Reshaping a nanobody against a Suppressor of fused-like protein

The nanobody in this study covered a patch of loops, helices and strands on a Suppressor of fused-like domain-containing protein from Flavobacteriales, a surface where aromatic rings lie among charged and polar side chains. All structures and outcomes described here were predicted by a structural model, and remain plausible but untested.

Target sequence: MDLQSYQSTYNKKQAVGALFIEDALKKIYPNATPNFYSPHVLSFEGGEDALDGVAIYRTDHYDHLISYGMSHLYYNEEAISGEYSKWGFEFSFRVKPSAKDHGEDPFWAINVLQNLGRFVYETKIYFDEFQFMPLGGTIRQDTDNDIVGIIFIKDPELGEIETPHGKVKFLQIIGINSSTLKSLENEPSYPHIKAVVQEIKQNNPQFICVV

Starting nanobody: QVQLQESGGGLVQAGGSLTLSCAVSGLIDSINVVGWFRQAPGKEREFVAAINWNSGRTYYTDSVKGRFTISRDNAKNTVFLQMNSLKPEDTAVYYCAAQLAGGLYSPDDLDAYDYWGQGTQVTVSS

The predicted pose of the binder on its target:
């Protein structure tokens, strides 16, 4: 898209990148309105939170969290020639509601996404599909769980989208237990990581995190 | 366990083009990223470009964006660096490097790369 087409299509007050994320989610959830959570001070205004938003889509079986902040969200003429929009991805996370949530949205999962986003901004380490990492503790501290690591995959429903600011891949977070994390740390190869993902998929095809 | 062999270096006039190749062998299933770095005389080794082995995502330092293209031939386990619009300041020894899976990576962090080639000289005459 050239500069004149961009300027004629969008105005400076539009969140151009965010509109494309919203459109991708509307294809999956055409009748849903997400709950949207923003920090009080946005990151580009000096806020300490990495993500300017997290959208939560409630379904019958899980809550689906989508990050807003790893890609160029806003009107940005300088971003229109990029192959990838900023970090090139947004987080995707499916979690099962539990009694510990008391009917509220899973704020623990929002914090997981904010912490991962902060890690990327602070270290400049890029996440991509079929990578794994330890969490430095359990994924949810107020429950008795053994989810201590994660694997990223390309979200099987959202995939990768084109935006005027470049490509955005949706990285689905898969929680893994301590024995799986240790196994991957001992033999970190793509065939091994892919085999672990395939094994999880057999009993959990949507990769819903239960904690 | 991973071997990297660069080729394609040489002498070229300013404004010219050159393609570098990096043949990758050994434990290729464990490779996360293959990158190109360069070192001019008296300078530190600096990041040029990288490609994620699995996803094909590419990364470039700002001074080469729009001029250099990194790519991979999946059938031959070879990474290419197409260098166009070459400048005298591109003169350096170019190194291919690989980062293994299981580590977190920054494409421009030298310390994140576990294996290195011997390098190939690129000289751009004014």
């Amino acid at each position: 898209m050239d500069l004149q087409s961009y300027q004629s299509t969008y105005n400076k007050k539009q969140a151009v990148g965010a509109l494309f994320i919203e459109d991708a989610l509307k294809k999956i959830y055409p009748n849903a309105t997400p709950n949207f959570y923003s920090p009080h001070v946005l990151s580009f205004e000096g806020g300490e939170d990495a993500l300017d938003g997290v959208a939560i889509y409630r379904t019958d079986h899980y809550d689906h969290l989508i990050s807003y902040g790893m890609s160029h969200l806003y009107y940005n003429e300088e971003a229109i020639s990029g192959e990838y929009s900023k970090w090139g991805f947004e987080f995707s996370f499916r979690v099962k509601p539990s009694a510990k949530d008391h009917g509220e949205d899973p704020f623990w999962a929002i914090n997981v996404l904010q912490n991962l986003g902060r890690f990327v901004y602070e270290t400049k380490i890029y996440f991509d599909e079929f990578q794994f990492m330890p969490l430095g503790g359990t994924i949810r501290q107020d429950t008795d769980n053994d989810i201590v690591g994660i694997i990223f995959i390309k979200d099987p429903e959202l995939g990768e989208i084109e935006t005027p600011h470049g490509k955005v891949k949706f990285l689905q977070i898969i929680g893994i237990n301590s024995s799986t994390l240790k196994s991957l740390e001992n033999e970190p190869s793509y065939p091994h990581i892919k085999a672990v993902v395939q094994e999880i998929k057999q009993n959990n095809p949507q990769f819903i995190c239960v904690v | 366990q991973v071997q990297l062999q660069e080729s394609g270096g040489g002498l070229v006039q300013a404004g010219g083009s050159l393609t570098l190749s990096c043949a990758v062998s050994g434990l290729i299933d464990s490779i996360n990223v293959v990158g190109w770095f360069r070192q001019a005389p008296g300078k530190e080794r600096e990041f040029v470009a990288a490609i994620n082995w699995n996803s094909g995502r590419t990364y470039y330092t700002d001074s080469v964006k729009g001029r250099f293209t990194i790519s991979r031939d999946n059938a031959k386990n070879t990474v290419f660096l197409q260098m166009n619009s070459l400048k005298p300041e591109d003169t350096a020894v170019y190194y291919c490097a690989a980062q293994l899976a299981g580590g977190l990576y920054s494409p421009d962090d030298l310390d994140a790369y576990d294996y290195w080639g011997q390098g190939t000289q690129v000289t751009v005459s004014s």

Numbering runs sequentially along each chain and follows no antibody scheme. Initially, the binder's CDR1 loop lay against target Y190 and P191, CDR2 reached target E83, Y84 and D128, and CDR3 ran beside target Y126. Each variant was made by mutating the binder that was then the running best.

The first variant combined N32I and Y59L. Binder N32, in CDR1, had hydrogen-bonded to target Q131 and Y190, while Y59, in CDR2, rested on target Y126. In terms of predicted binding, the pair was a step backward from the starting design. L59 still met Y126, but I32 only grazed its partners, so hydrogen bonds were probably surrendered with little packing in return.

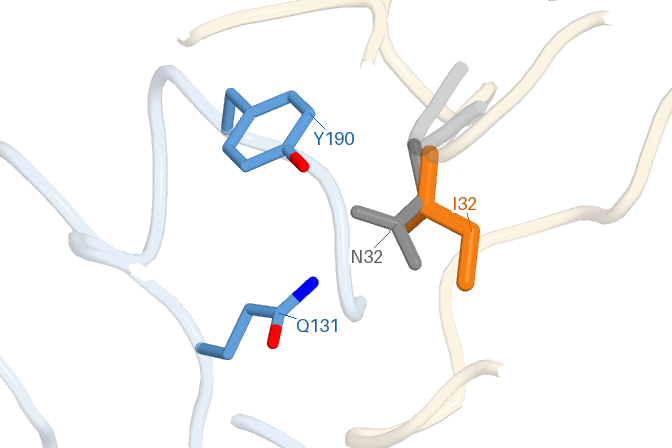
N32I beside target Q131 and Y190, with the old side chain gray, the new one orange and target residues blue. Dashes in these pictures mark polar contacts in a single prediction; the text goes by what most predictions agree on, which may be fewer bonds.

Next came S30F, at a CDR1 serine that only brushed target S189. It would seem that this left predicted affinity higher, and it was carried forward. The ring lay across target E187, P188 and S189, and binder A101 settled against target Y190. Covering more of this loop likely outweighed some packing lost by binder L104.

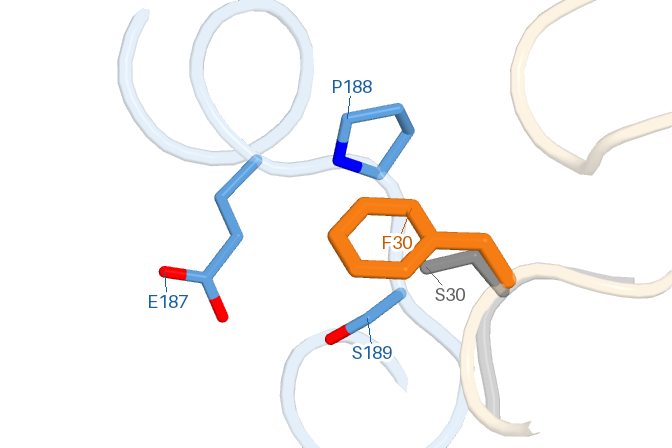
S30F with target E187, P188 and S189.

N32L and A101L then replaced the asparagine bonded to target Q131 and Y190 and the CDR3 alanine touching Y190. In the model, they appeared to boost binding, and both joined S30F in the running best. L32 leaned on Q131, L101 fitted against target P188, S189, Y190 and I193, and the backbone of binder I31 gained a hydrogen bond to Y190. Leucine plausibly filled a largely nonpolar site better than alanine, although neither mutation was tested alone.

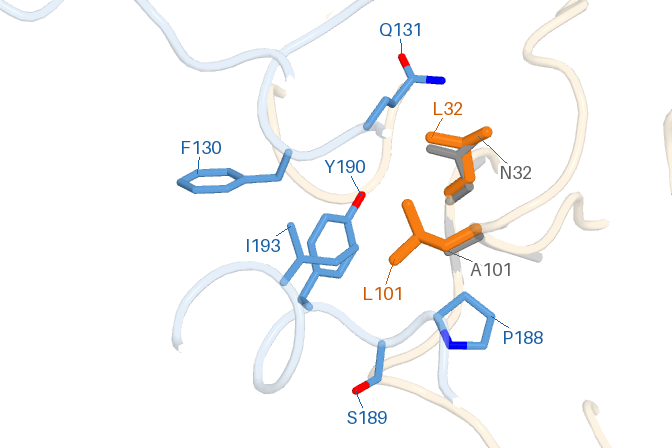
A101L and N32L with target Q131, P188, Y190 and I193.

The following variant carried F30S, L32Y, V33A and L101N. Binder F30 and L101 had covered the target loop around P188, L32 touched target Q131, and V33 had no lasting contact. For modelled binding, this was a long step backward. Y32 reached target Y190 as well as Q131, but S30 came away and N101 kept only P188. A polar amide was probably a poor substitute for leucine there.

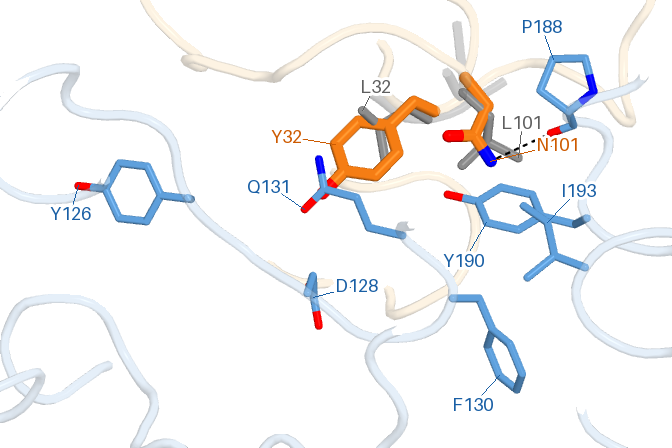
L101N and L32Y with target Q131, P188, Y190 and I193.

D29Y, S55A, G102P and S106R spanned all three CDRs. Binder D29 had contacted target Y190 and P191, S55 hydrogen-bonded to target D128, and G102 and S106 skimmed the surface. Predicted affinity seemed to end up lower. Y29 preserved the old contacts, and P102 and R106 added packing, but A55 could not bond to D128 and binder L101 slipped off target S189 and I193. Either loss may have outweighed the additions.

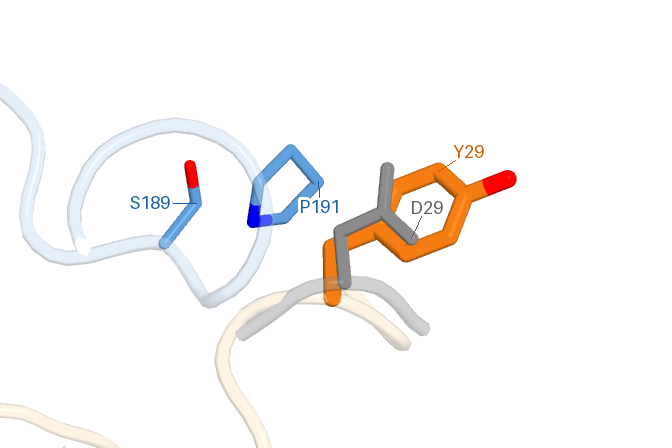
D29Y near target S189 and P191.

Another variant brought together L32Y, N52Y, L101M and P107W. Binder L32 had touched target Q131, N52 grazed target D128 and Y190, L101 sat against target P188 and I193, and P107 met target Y126. By the calculations, the set appeared to compromise binding. The larger side chains found new contacts, including hydrogen bonds from Y32, but the backbone bond between binder Y105 and target Y126 disappeared. The added bulk may have nudged CDR3 out of place.

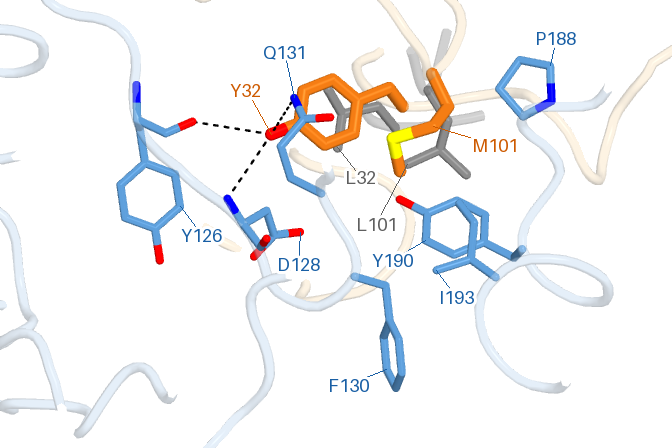
L101M and L32Y with target Y126, D128, Q131 and Y190.

F30E, N52G, L101G and Y105W followed. Besides changing the lightly engaged N52 and both side chains covering target P188, they replaced binder Y105, which had paired backbones with target Y126 and lain along F127, D128 and Q131. In terms of expected binding, this was a major setback. G101 and W105 scarcely reached the target, E30 shifted to target P191, and CDR1 lost its backbone bonds to target Y190. New backbone bonds from binder G102 and G103 apparently could not compensate.

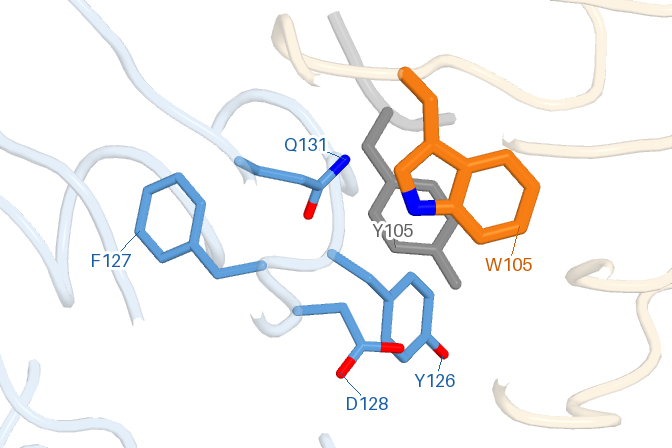
Y105W with target Y126, F127, D128 and Q131.

V33A was then tried alone, trimming a CDR1 residue with no stable hold on the target. It would seem to have left computed affinity where it was, and the running best stood. A33 made no contact either. In CDR3, L104 gained packing while Y105 lost some, shifts that may have offset each other.

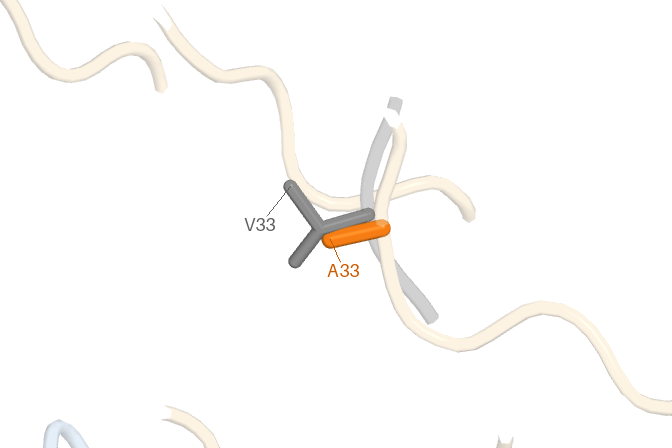
V33A, with no target residue near enough to be drawn.

R57I and T58K altered CDR2. Binder R57 had lain against target Y84 and Y126 and hydrogen-bonded to the W87 backbone, while T58 bonded to target E83. According to the prediction, the pair weakened binding. I57 retained only Y84, and K58 hardly reached E83 despite its opposite charge. The lost hydrogen bonds were a likely cause, since a complementary charge helps little unless it is well placed.

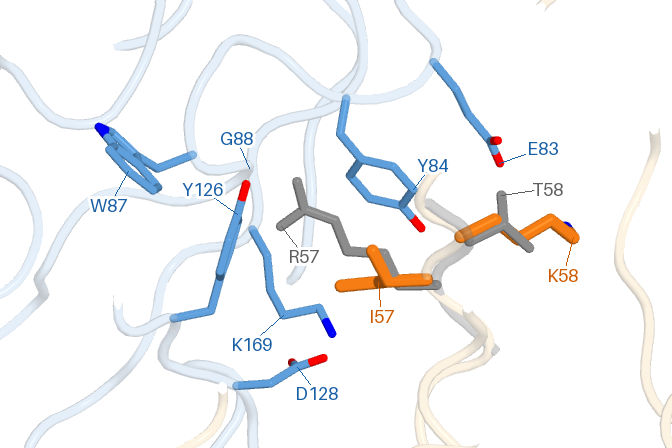
R57I and T58K with target E83, Y84, W87 and Y126.

F30Y and L104I changed the binder ring lying on target E187 to S189 and the CDR3 leucine touching target I125. For predicted binding, they were neither a gain nor a loss, and were not kept. Both new side chains retained the old partners, suggesting that the added hydroxyl and the altered branching mattered little.

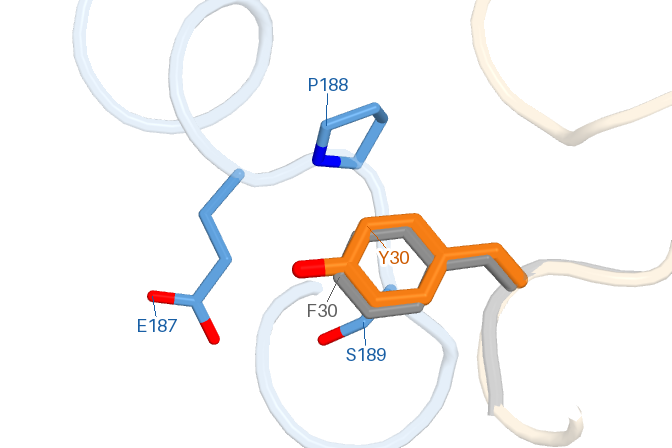
F30Y with target E187, P188 and S189.

The next set was F30N, R57N, L101A and Y105L. Binder F30 and L101 had flanked target P188, while R57 and Y105 both touched target Y126. Modelled affinity seemed to come out far lower. N30 and A101 made only glancing contact, N57 traded its bond to target W87 for one to D128, and L105 kept its backbone bond with less packing. New polar contacts from CDR2 probably could not repay so much lost burial.

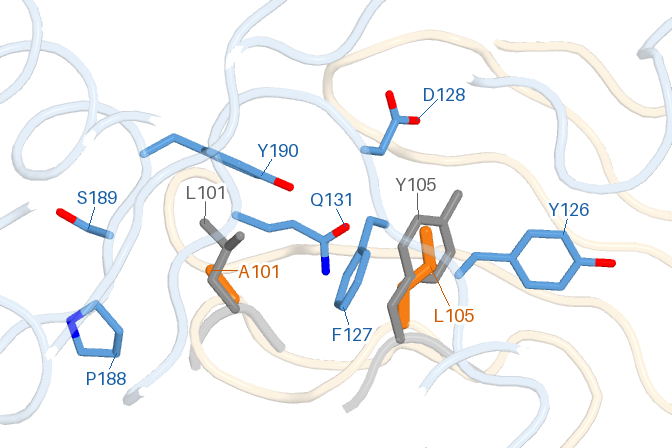
Y105L and L101A with target Y126, Q131, P188 and Y190.

F30K, I31V, L101V and P107F came next. The first three binder positions had engaged the target stretch around P188 and Y190, and P107 had rested on target Y126. In the model, this variant appeared to compromise binding severely. K30 formed a salt bridge with target E187 and F107 stayed on Y126, but V31 lacked the backbone bond to Y190 and V101 fell short of target S189 and I193. Valine may have been too small for that site.

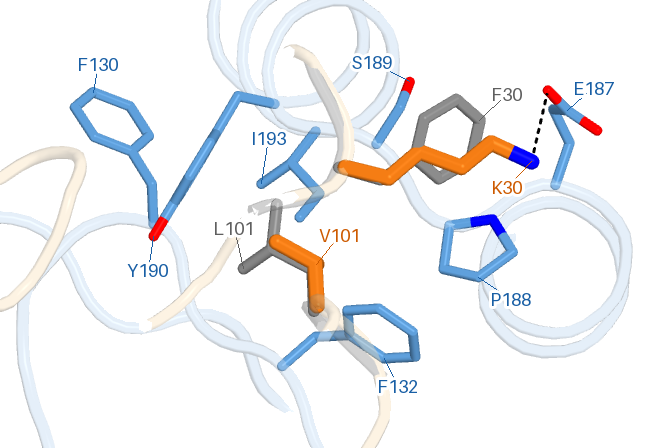
L101V and F30K with target E187, P188, Y190 and I193.

D29F, I31W, S55Q and T58H enlarged binder residues that had made hydrogen bonds: D29 and I31 through their backbones to target Y190, S55 to target D128, and T58 to target E83. In terms of computed binding, this was a large step backward. The model could not place the variant reliably, so crowding by the bigger side chains is only a guess.

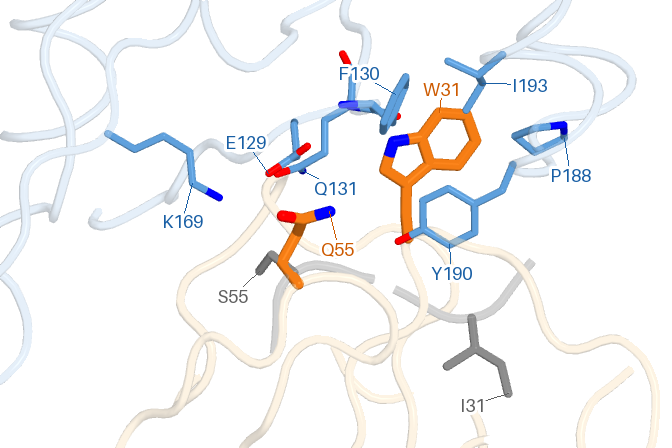
S55Q and I31W laid onto the earlier design's pose, near target E129, F130, Q131 and Y190.

L104P put proline in place of the CDR3 leucine beside target I125. This seemed to leave expected affinity unchanged, and it was not adopted. P104 still touched I125, although binder I31 lost its bond to target Y190. As with isoleucine earlier, a modest nonpolar contact was apparently enough here.

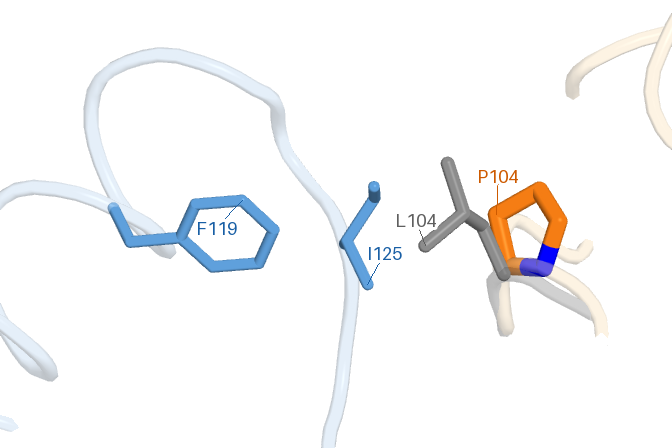
L104P with target F119 and I125.

L32K, N52K, R57F and G102M were tried together. Binder L32 had met target Q131, R57 spanned target Y84, W87 and Y126, and N52 and G102 lay just within reach of the surface. By the calculations, binding appeared to suffer greatly. No dependable arrangement of the complex emerged, so contacts could not explain the result, though burying lysines is generally costly.

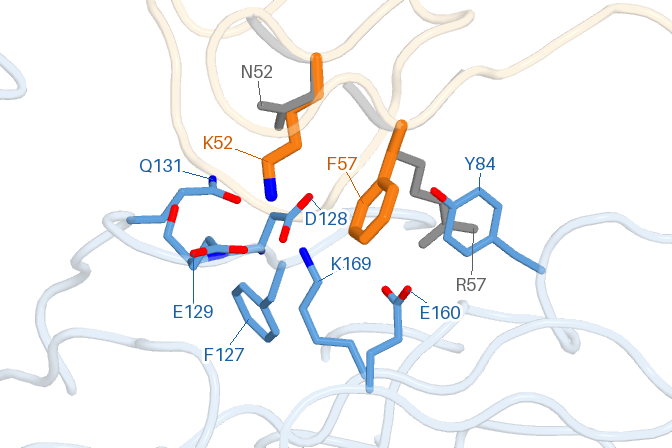
R57F and N52K laid onto the earlier design's pose, near target Y84, D128 and Q131.

A further variant held I31F, Y59N, L101I and S106T. Binder I31 and L101 had engaged target Y190, Y59 lay on target Y126, and S106 brushed target K124 and I125. For predicted binding, it was a step down from the running best. I101 kept all of leucine's partners, T106 met I125 and N59 hydrogen-bonded to Y126, while F31 lost the backbone bond to Y190. Losing the ring at 59 may have contributed, as the variant with Y59L also fell back.

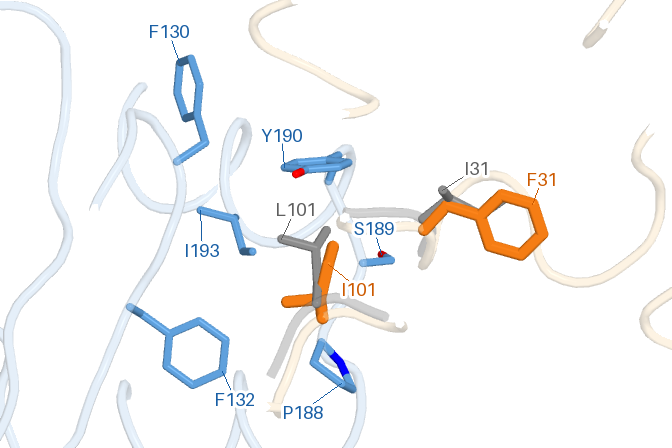
L101I and I31F with target P188, S189, Y190 and I193.

N52D, S55N, G102V and S106G changed two CDR2 residues beside target D128, a CDR3 glycine skimming target F132 and P188, and the serine near target K124. It would seem that they left modelled affinity much lower. The predicted placement was too uncertain to reveal contacts. Repulsion between binder D52 and target D128, or a lack of room for V102, is possible but unproven.

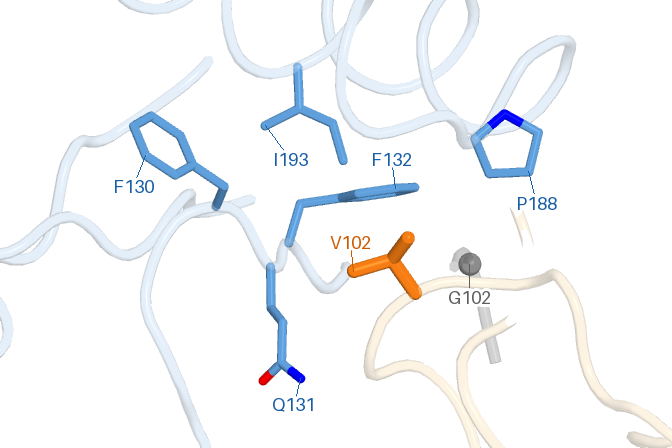
G102V with target Q131, F132 and P188.

I28T, F30S, V33A and Y105F formed another combination. Binder I28 and V33 had no lasting contacts, F30 covered target E187 to S189, and Y105 lay along target Y126 to D128 and Q131. In the model, these mutations appeared to boost binding, and all were kept. T28 and A33 stayed clear of the target, S30 hydrogen-bonded to the target P188 backbone, and binder L104 regained target F119. F105 kept its backbone bond to Y126, though both it and L32 lost packing. The contacts do not fully explain the gain, but with L101 present, the ring at 30 may have become dispensable.

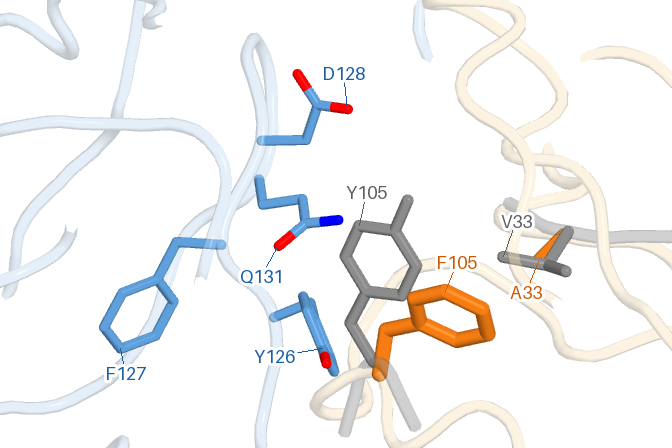
Y105F and V33A, with target Y126, F127, D128 and Q131.

That variant was the best overall, with a confidently modelled interface and predicted binding far better than at the start. It carried I28T, N32L, V33A, A101L and Y105F, while position 30 had returned to serine.

Final nanobody: QVQLQESGGGLVQAGGSLTLSCAVSGLTDSILAVGWFRQAPGKEREFVAAINWNSGRTYYTDSVKGRFTISRDNAKNTVFLQMNSLKPEDTAVYYCAAQLLGGLFSPDDLDAYDYWGQGTQVTVSS

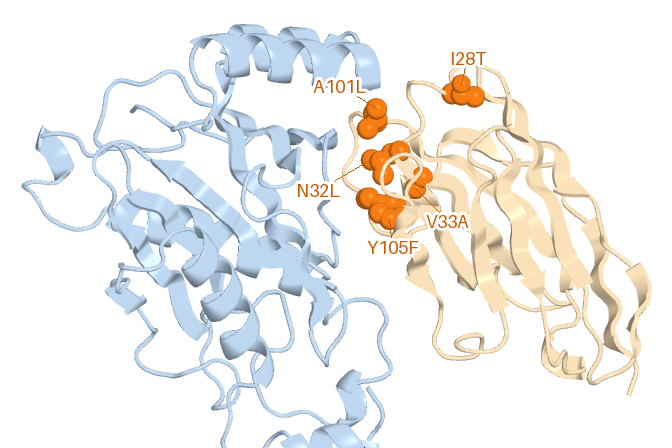
The final complex, with the target pale blue, the binder pale orange and side chains that differ from the start as orange spheres.

Taken together, the predictions favored a binder that held the target around both Y190 and Y126. Near Y190, they favored leucine at binder position 101, reaching from target P188 to I193, alongside backbone hydrogen bonds from CDR1 and leucine at 32. Every variant that replaced L101 did worse, although each carried other mutations too. Near Y126, they favored phenylalanine or tyrosine at binder position 105 with its backbone bond intact, supported by the rings of Y59 and P107. In CDR2, they favored keeping S55, R57 and T58 as hydrogen-bond partners for target D128, W87 and E83, respectively.

Binder position 30 accepted an aromatic ring or, in the final setting, serine, and position 104 tolerated leucine, isoleucine or proline. The predictions disfavored combinations that put small or polar residues at 101, added bulk at 31, 52 or 102, or removed the CDR2 hydrogen bonds, even when new contacts formed elsewhere.